Designing a minibinder for a BMERB domain-containing protein

The target was a vertebrate BMERB domain-containing protein.

Target sequence: AGLGKKDDPRLMQEWFKLVQEKNAMVRYESELMIFARELELEDRQSRLQQDLRERMAVDDAQKSEAELSEEKRILSEMLDVVEQRDSLVALLEEQRLREREEDRDIEAIMLSRGYTFNWT

Starting binder: SLKFIRSMFKGQMALIRYMIDIRDLIANKGKDKELDKQLFAAAYKIVDSAKDLIEDGYKTANEEEKKVFDEMWDELKDLKKELEDLEEKKKKQ

The predicted pose of the binder on its target:
Amino acid sequence: AGLGKKDDPRLMQEWFKLVQEKNAMVRYESELMIFARELELEDRQSRLQQDLRERMAVDDAQKSEAELSEEKRILSEMLDVVEQRDSLVALLEEQRLREREEDRDIEAIMLSRGYTFNWT
Amino acid sequence: SLKFIRSMFKGQMALIRYMIDIRDLIANKGKDKELDKQLFAAAYKIVDSAKDLIEDGYKTANEEEKKVFDEMWDELKDLKKELEDLEEKKKKQ
């Protein structure tokens, strides 16, 4: 758009190739960010689980009210981390939906430009 | 990519097992029926998320990839059945 004149089919093809390469890089970066967050949360879960396991090895009759309250807090945090990990799936699904929409938009542009390109 | 979706699926399966482990850790402490319901509800929500991962992956899968998703689907069904059995056993106790 901006030229208002006959587009060179080779430049158009090269432009779409570059767009495809950019999209692939952006999508790869997004996957890496989700994976990094997943690893961070897995580490936090592991530490919380170990802490809870050690606390559960002590009989409740030998625990103060403060210790019992802290166990509830730890359990709540464990469940919160679980929810955060699960929400990464929803994020991935949202990103994949946008990716499919982008691919459809690019395809439509290709078809439109192919229709407007004549043999030269 | 299939590798990434499969990695996330393995994460969801591990997360479901983590919820079972939490329940086991606290089993002797409580007859807190509300907490137990919350743990099962959370686990089933994760099952649904894992199902969504498979269904989403299936939309763009070739025939070889579909076989992988079918296998993942079977794994998920088995784990869901395990959850249902645990929930039913608890009601009888």

Every structure and binding outcome here was predicted by computation, and nothing was measured.

1. The double swap L25→V/K29→N made binding far less likely, by the model. In the starting binder, L25 on the first helix lay against target L52 and R53, while K29 in the following loop formed salt bridges with target D60 and E71. The mutant could not be placed reliably. Shorter reach or lost charge may have been responsible, but the two swaps could not be separated.

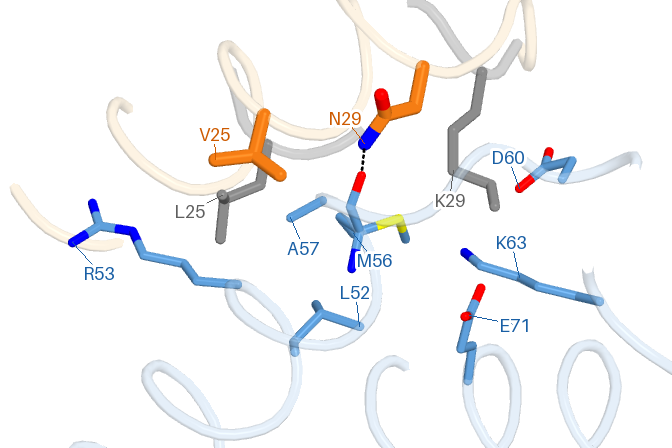
L25→V/K29→N near target L52, R53, D60 and E71, with old side chains gray, new ones orange and target residues blue. Dashes in these pictures mark polar contacts in a single prediction; only those that persist from model to model count as bonds in the text.

2. L25→E ranked higher than the start and became the current lead. The glutamate left target L52 and R53 for M56, and the binder shifted, bringing its L2 against target R96 and its I5 against target L92 and E93. Glutamate may suit this partly exposed helix position, though no salt bridge appeared here to explain the gain.

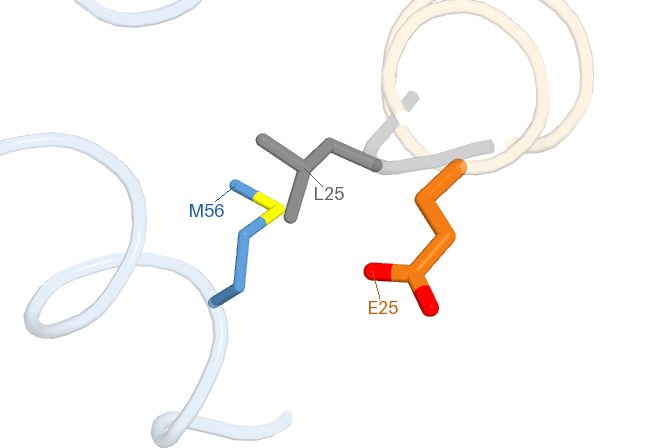
L25→E beside target M56, with the old binder overlaid on the new pose.

3. Y18→H was predicted to diminish binding sharply. The tyrosine, on the first helix, had rested against target Q49 and M78, and with histidine no dependable pose emerged. The smaller, more polar ring probably covered the methionine poorly.

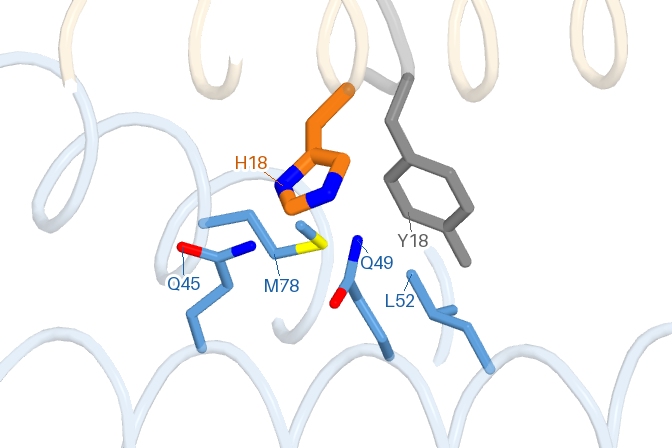
Y18→H near target Q49 and M78, with the mutant overlaid on the earlier pose.

4. L2→W/L15→Y ranked far below the current lead. Both leucines belonged to the first helix, L2 touching target R96 and L15 touching target Q45 and V82. The mutant's placement was uncertain. Either aromatic side chain might have been too bulky.

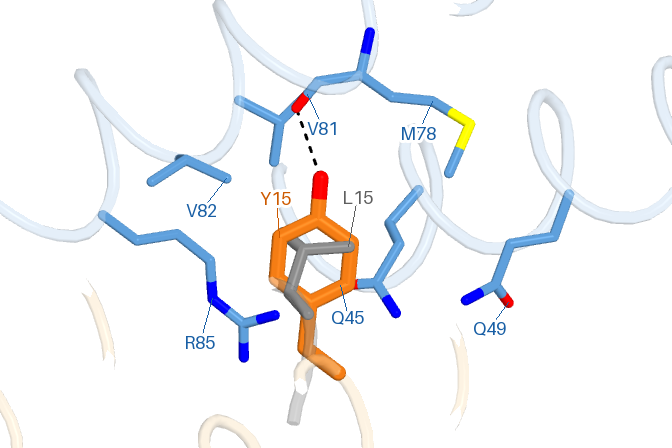
L15→Y near target Q45, V82 and R85.

5. With M8→W/I46→H, the model judged binding much less likely. On the first helix, tryptophan gave up methionine's contacts with target E38 and L88, kept V89, and met R85 and D86. On the second, histidine hydrogen-bonded to target D86 but lost isoleucine's contact with V82. The new bond may have been poor compensation for the lost hydrophobic packing.

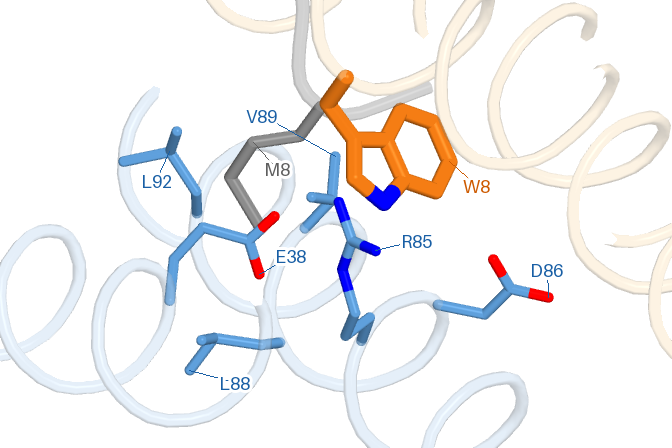
M8→W among target E38, R85, D86, L88 and V89.

6. R23→S brought a large drop in rank. The arginine, on the first helix, had only grazed target L75, and serine made no lasting contact. The binder shifted, and its L2 and I5 lost target R96. The local contacts did not explain so large an effect, though serine's weaker preference for helices may have contributed.

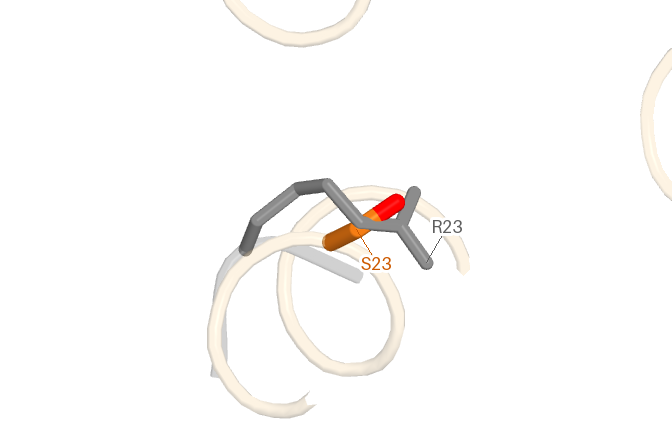
R23→S, with the old binder overlaid on the new pose and no target residue close enough to draw.

7. For D32→G/A42→R, the prediction was greatly diminished binding. Loop residue D32 had formed a salt bridge with target K72, and A42 on the second helix had sat against target L79. The model found no trustworthy arrangement. Losing the charge pair, loosening the loop or crowding a leucine with arginine could each have hurt.

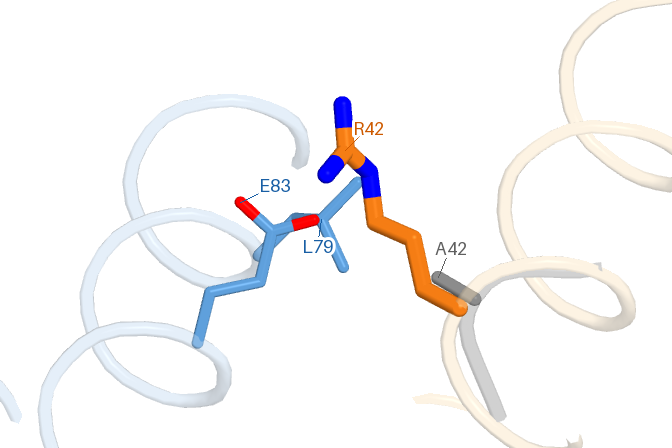
A42→R near target L79 and E83, with the mutant overlaid on the earlier pose.

8. Y18→L ranked lower than the current lead. Leucine still touched target Q49 and M78, but the binder moved, and its L2 and I5 lost contacts around target L92, E93 and R96. Hydrophobic character alone seemed insufficient here, and tyrosine's length and shape probably mattered too.

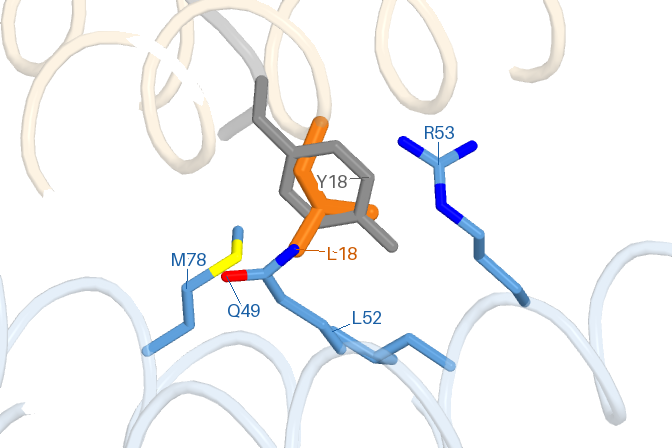
Y18→L beside target Q49 and M78.

9. Y18→R/M19→T was far less likely to bind, by the model. In a shifted pose, arginine left target Q49 and M78 to form a salt bridge with E42. The neighboring threonine lost methionine's contact with target L79 and only brushed Q45 and V82. Together, the swaps uncovered a hydrophobic patch, which may have outweighed the new charge pair.

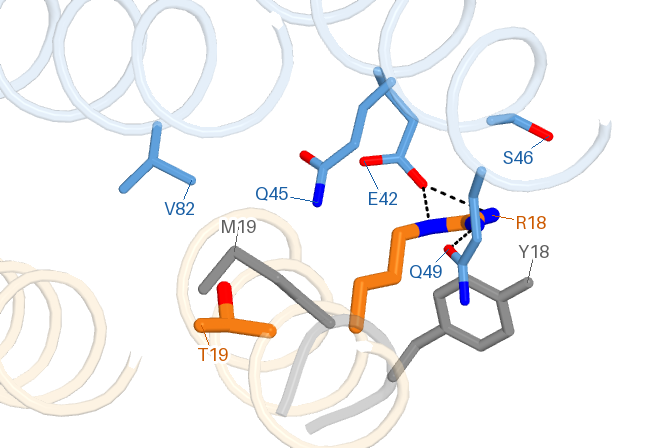
Y18→R/M19→T near target E42, Q45, Q49 and V82, with the old binder overlaid on the new pose.

10. S1→R was predicted to diminish binding. The binder's first residue had made a backbone hydrogen bond to target E31. As the pose shifted, arginine bonded instead to the backbone of target L92 and came close to R96. Repulsion between the positive charges could explain why binder L2 and I5 both lost R96.

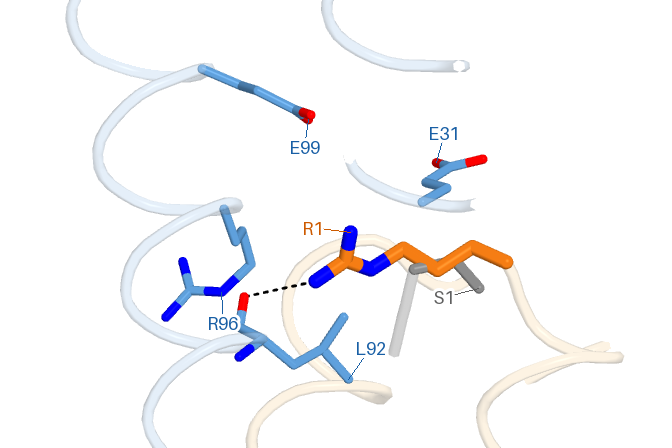
S1→R near target E31, L92 and R96.

11. S1→Y/L15→F fell far below the current lead in rank. Tyrosine lay against target E31 without the earlier backbone hydrogen bond. Phenylalanine kept target Q45 and V82 and added Q49 and M78, while binder L2 and I5 lost target R96. Broader contact at position 15 did not secure a better design, although neither swap was tested alone.

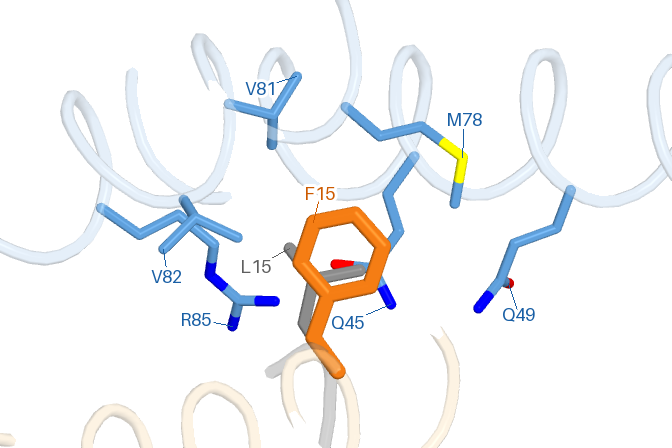
L15→F among target Q45, Q49, M78 and V82.

12. By the model, E25→W made binding less likely. Glutamate had touched only target M56, whereas tryptophan also reached L52, E71 and L75. The binder shifted, however, and its L2 and I5 lost contacts at the opposite end of the interface. The large ring may have gained local packing at the expense of overall fit.

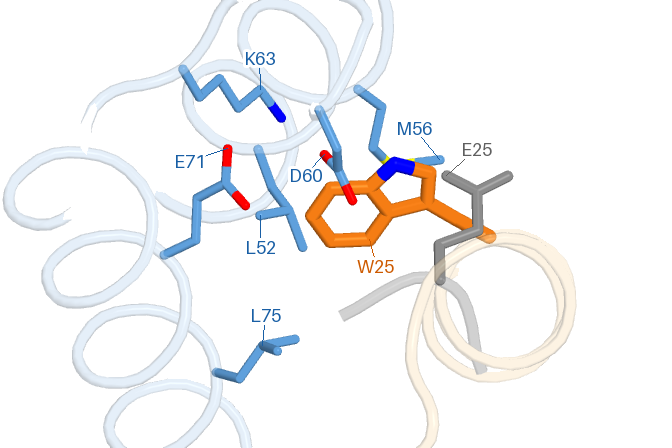
E25→W among target L52, M56, E71 and L75.

13. I46→T left the ranking essentially unchanged, and the current lead was kept. Threonine lost target V82 but hydrogen-bonded to target D86. Binder Q12 also gained a bond to that aspartate, while binder S49 lost one, so the exchanges seemed to balance.

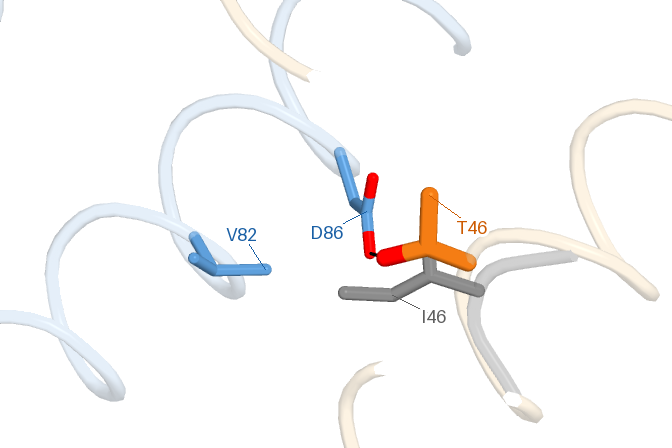
I46→T beside target V82 and D86.

14. G57→F was predicted to diminish binding severely. Glycine, on the second helix, had scarcely reached target E93 and R96. Phenylalanine pressed against both and against V89, while binder L2 lost target R96 and binder I5 lost target E93. The ring probably intruded where the first helix had been seated.

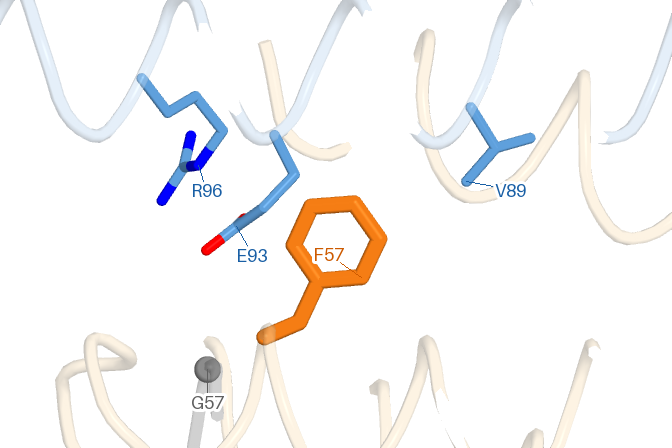
G57→F against target V89, E93 and R96.

15. S7→I/L15→N was predicted to boost binding, and the mutant became the current lead, with E25 retained. On the first helix, serine had made no stable contact, but isoleucine met target F35. Asparagine kept leucine's contact with target V82, added R85, and hydrogen-bonded to Q45 and the V82 backbone. The pose shifted, and binder Y18 regained a bond to the target's Q45 backbone. Both swaps looked chemically well matched, but neither could be credited alone.

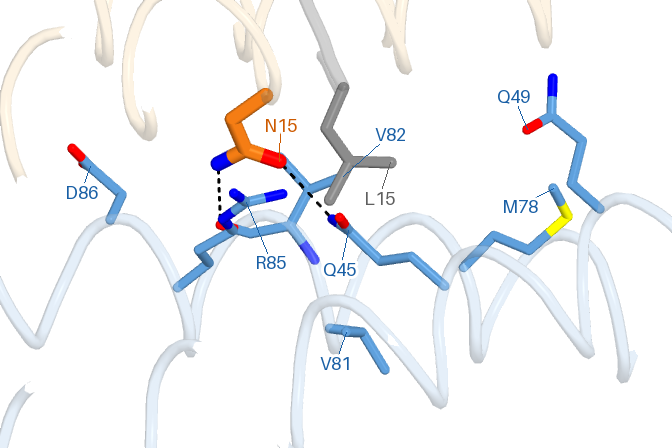
L15→N among target Q45, V82 and R85.

16. F4→L/K31→R ranked far lower than the new lead. On the first helix, phenylalanine had contacted target E31, I34, F35 and L92, and leucine lost I34. In the loop, lysine had lacked a steady partner, whereas arginine formed salt bridges with target D60 and E71 but approached the positive K63. Poorer filling of the hydrophobic patch, repulsion, or both may have caused the drop.

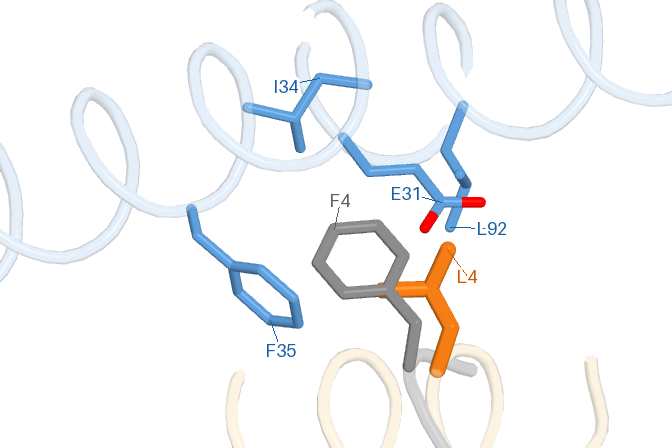
F4→L among target E31, I34, F35 and L92.

17. Y18→F was less likely to bind, by the model. Phenylalanine preserved the contacts with target Q45, Q49, M78 and V82, but lost the hydrogen bond to the Q45 backbone. Since only the hydroxyl was removed, that bond probably contributed to tyrosine's advantage in this pose.

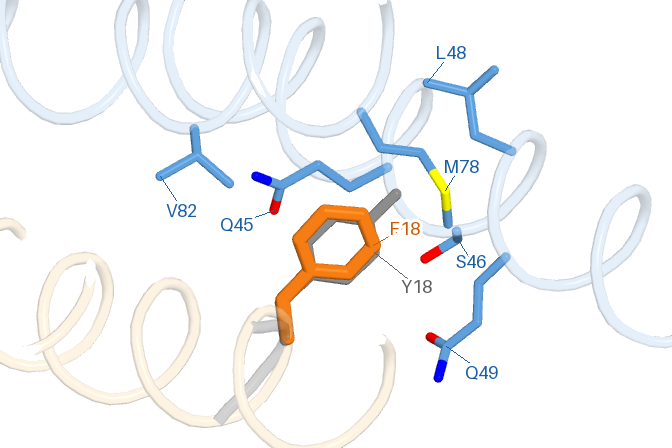
Y18→F among target Q45, Q49, M78 and V82.

The best design was mutant 15, carrying S7→I/L15→N/L25→E. It ranked far above the start, and its interface was predicted with confidence.

Final binder: SLKFIRIMFKGQMANIRYMIDIRDEIANKGKDKELDKQLFAAAYKIVDSAKDLIEDGYKTANEEEKKVFDEMWDELKDLKKELEDLEEKKKKQ

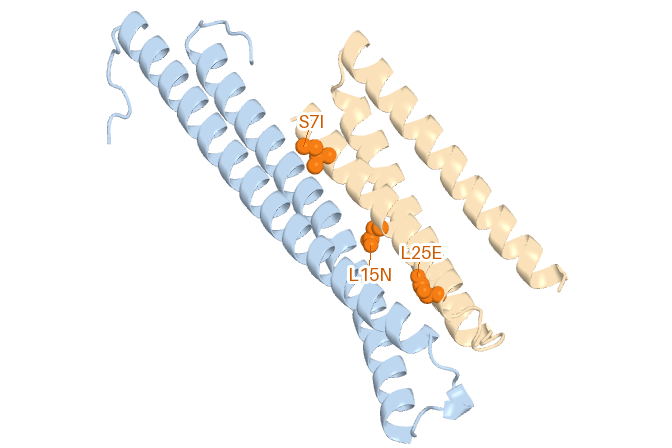
The final complex, with the target pale blue, the binder pale orange and the side chains that differ from the start as orange spheres.

The predictions favored hydrophobic side chains over the target's nonpolar patches. Binder F4, I7 and M8 together covered target I34, F35, L88 and L92, while binder Y18, M19 and I22 covered target M78, L79 and V82. Position 18 preferred tyrosine to every replacement tried, apparently for both its ring and its hydroxyl.

Around these patches, the favored design placed matching polar groups. Binder N15 hydrogen-bonded to target Q45 and the V82 backbone, and binder S49 to target D86. In the final pose, salt bridges joined binder E25 to target R53, binder K29 to target D60 and E71, and binder D56 to target R96 and R100. Position 46 tolerated either isoleucine or threonine.

The predictions argued against large aromatics at binder positions 25 and 57, arginine at position 1 near target R96, and serine in place of R23. Aromatics at positions 2, 8 and 15 also fared badly, though only in double swaps. Extra local contacts often came with losses elsewhere, so the model appeared to favor side chains that kept the whole binder well seated.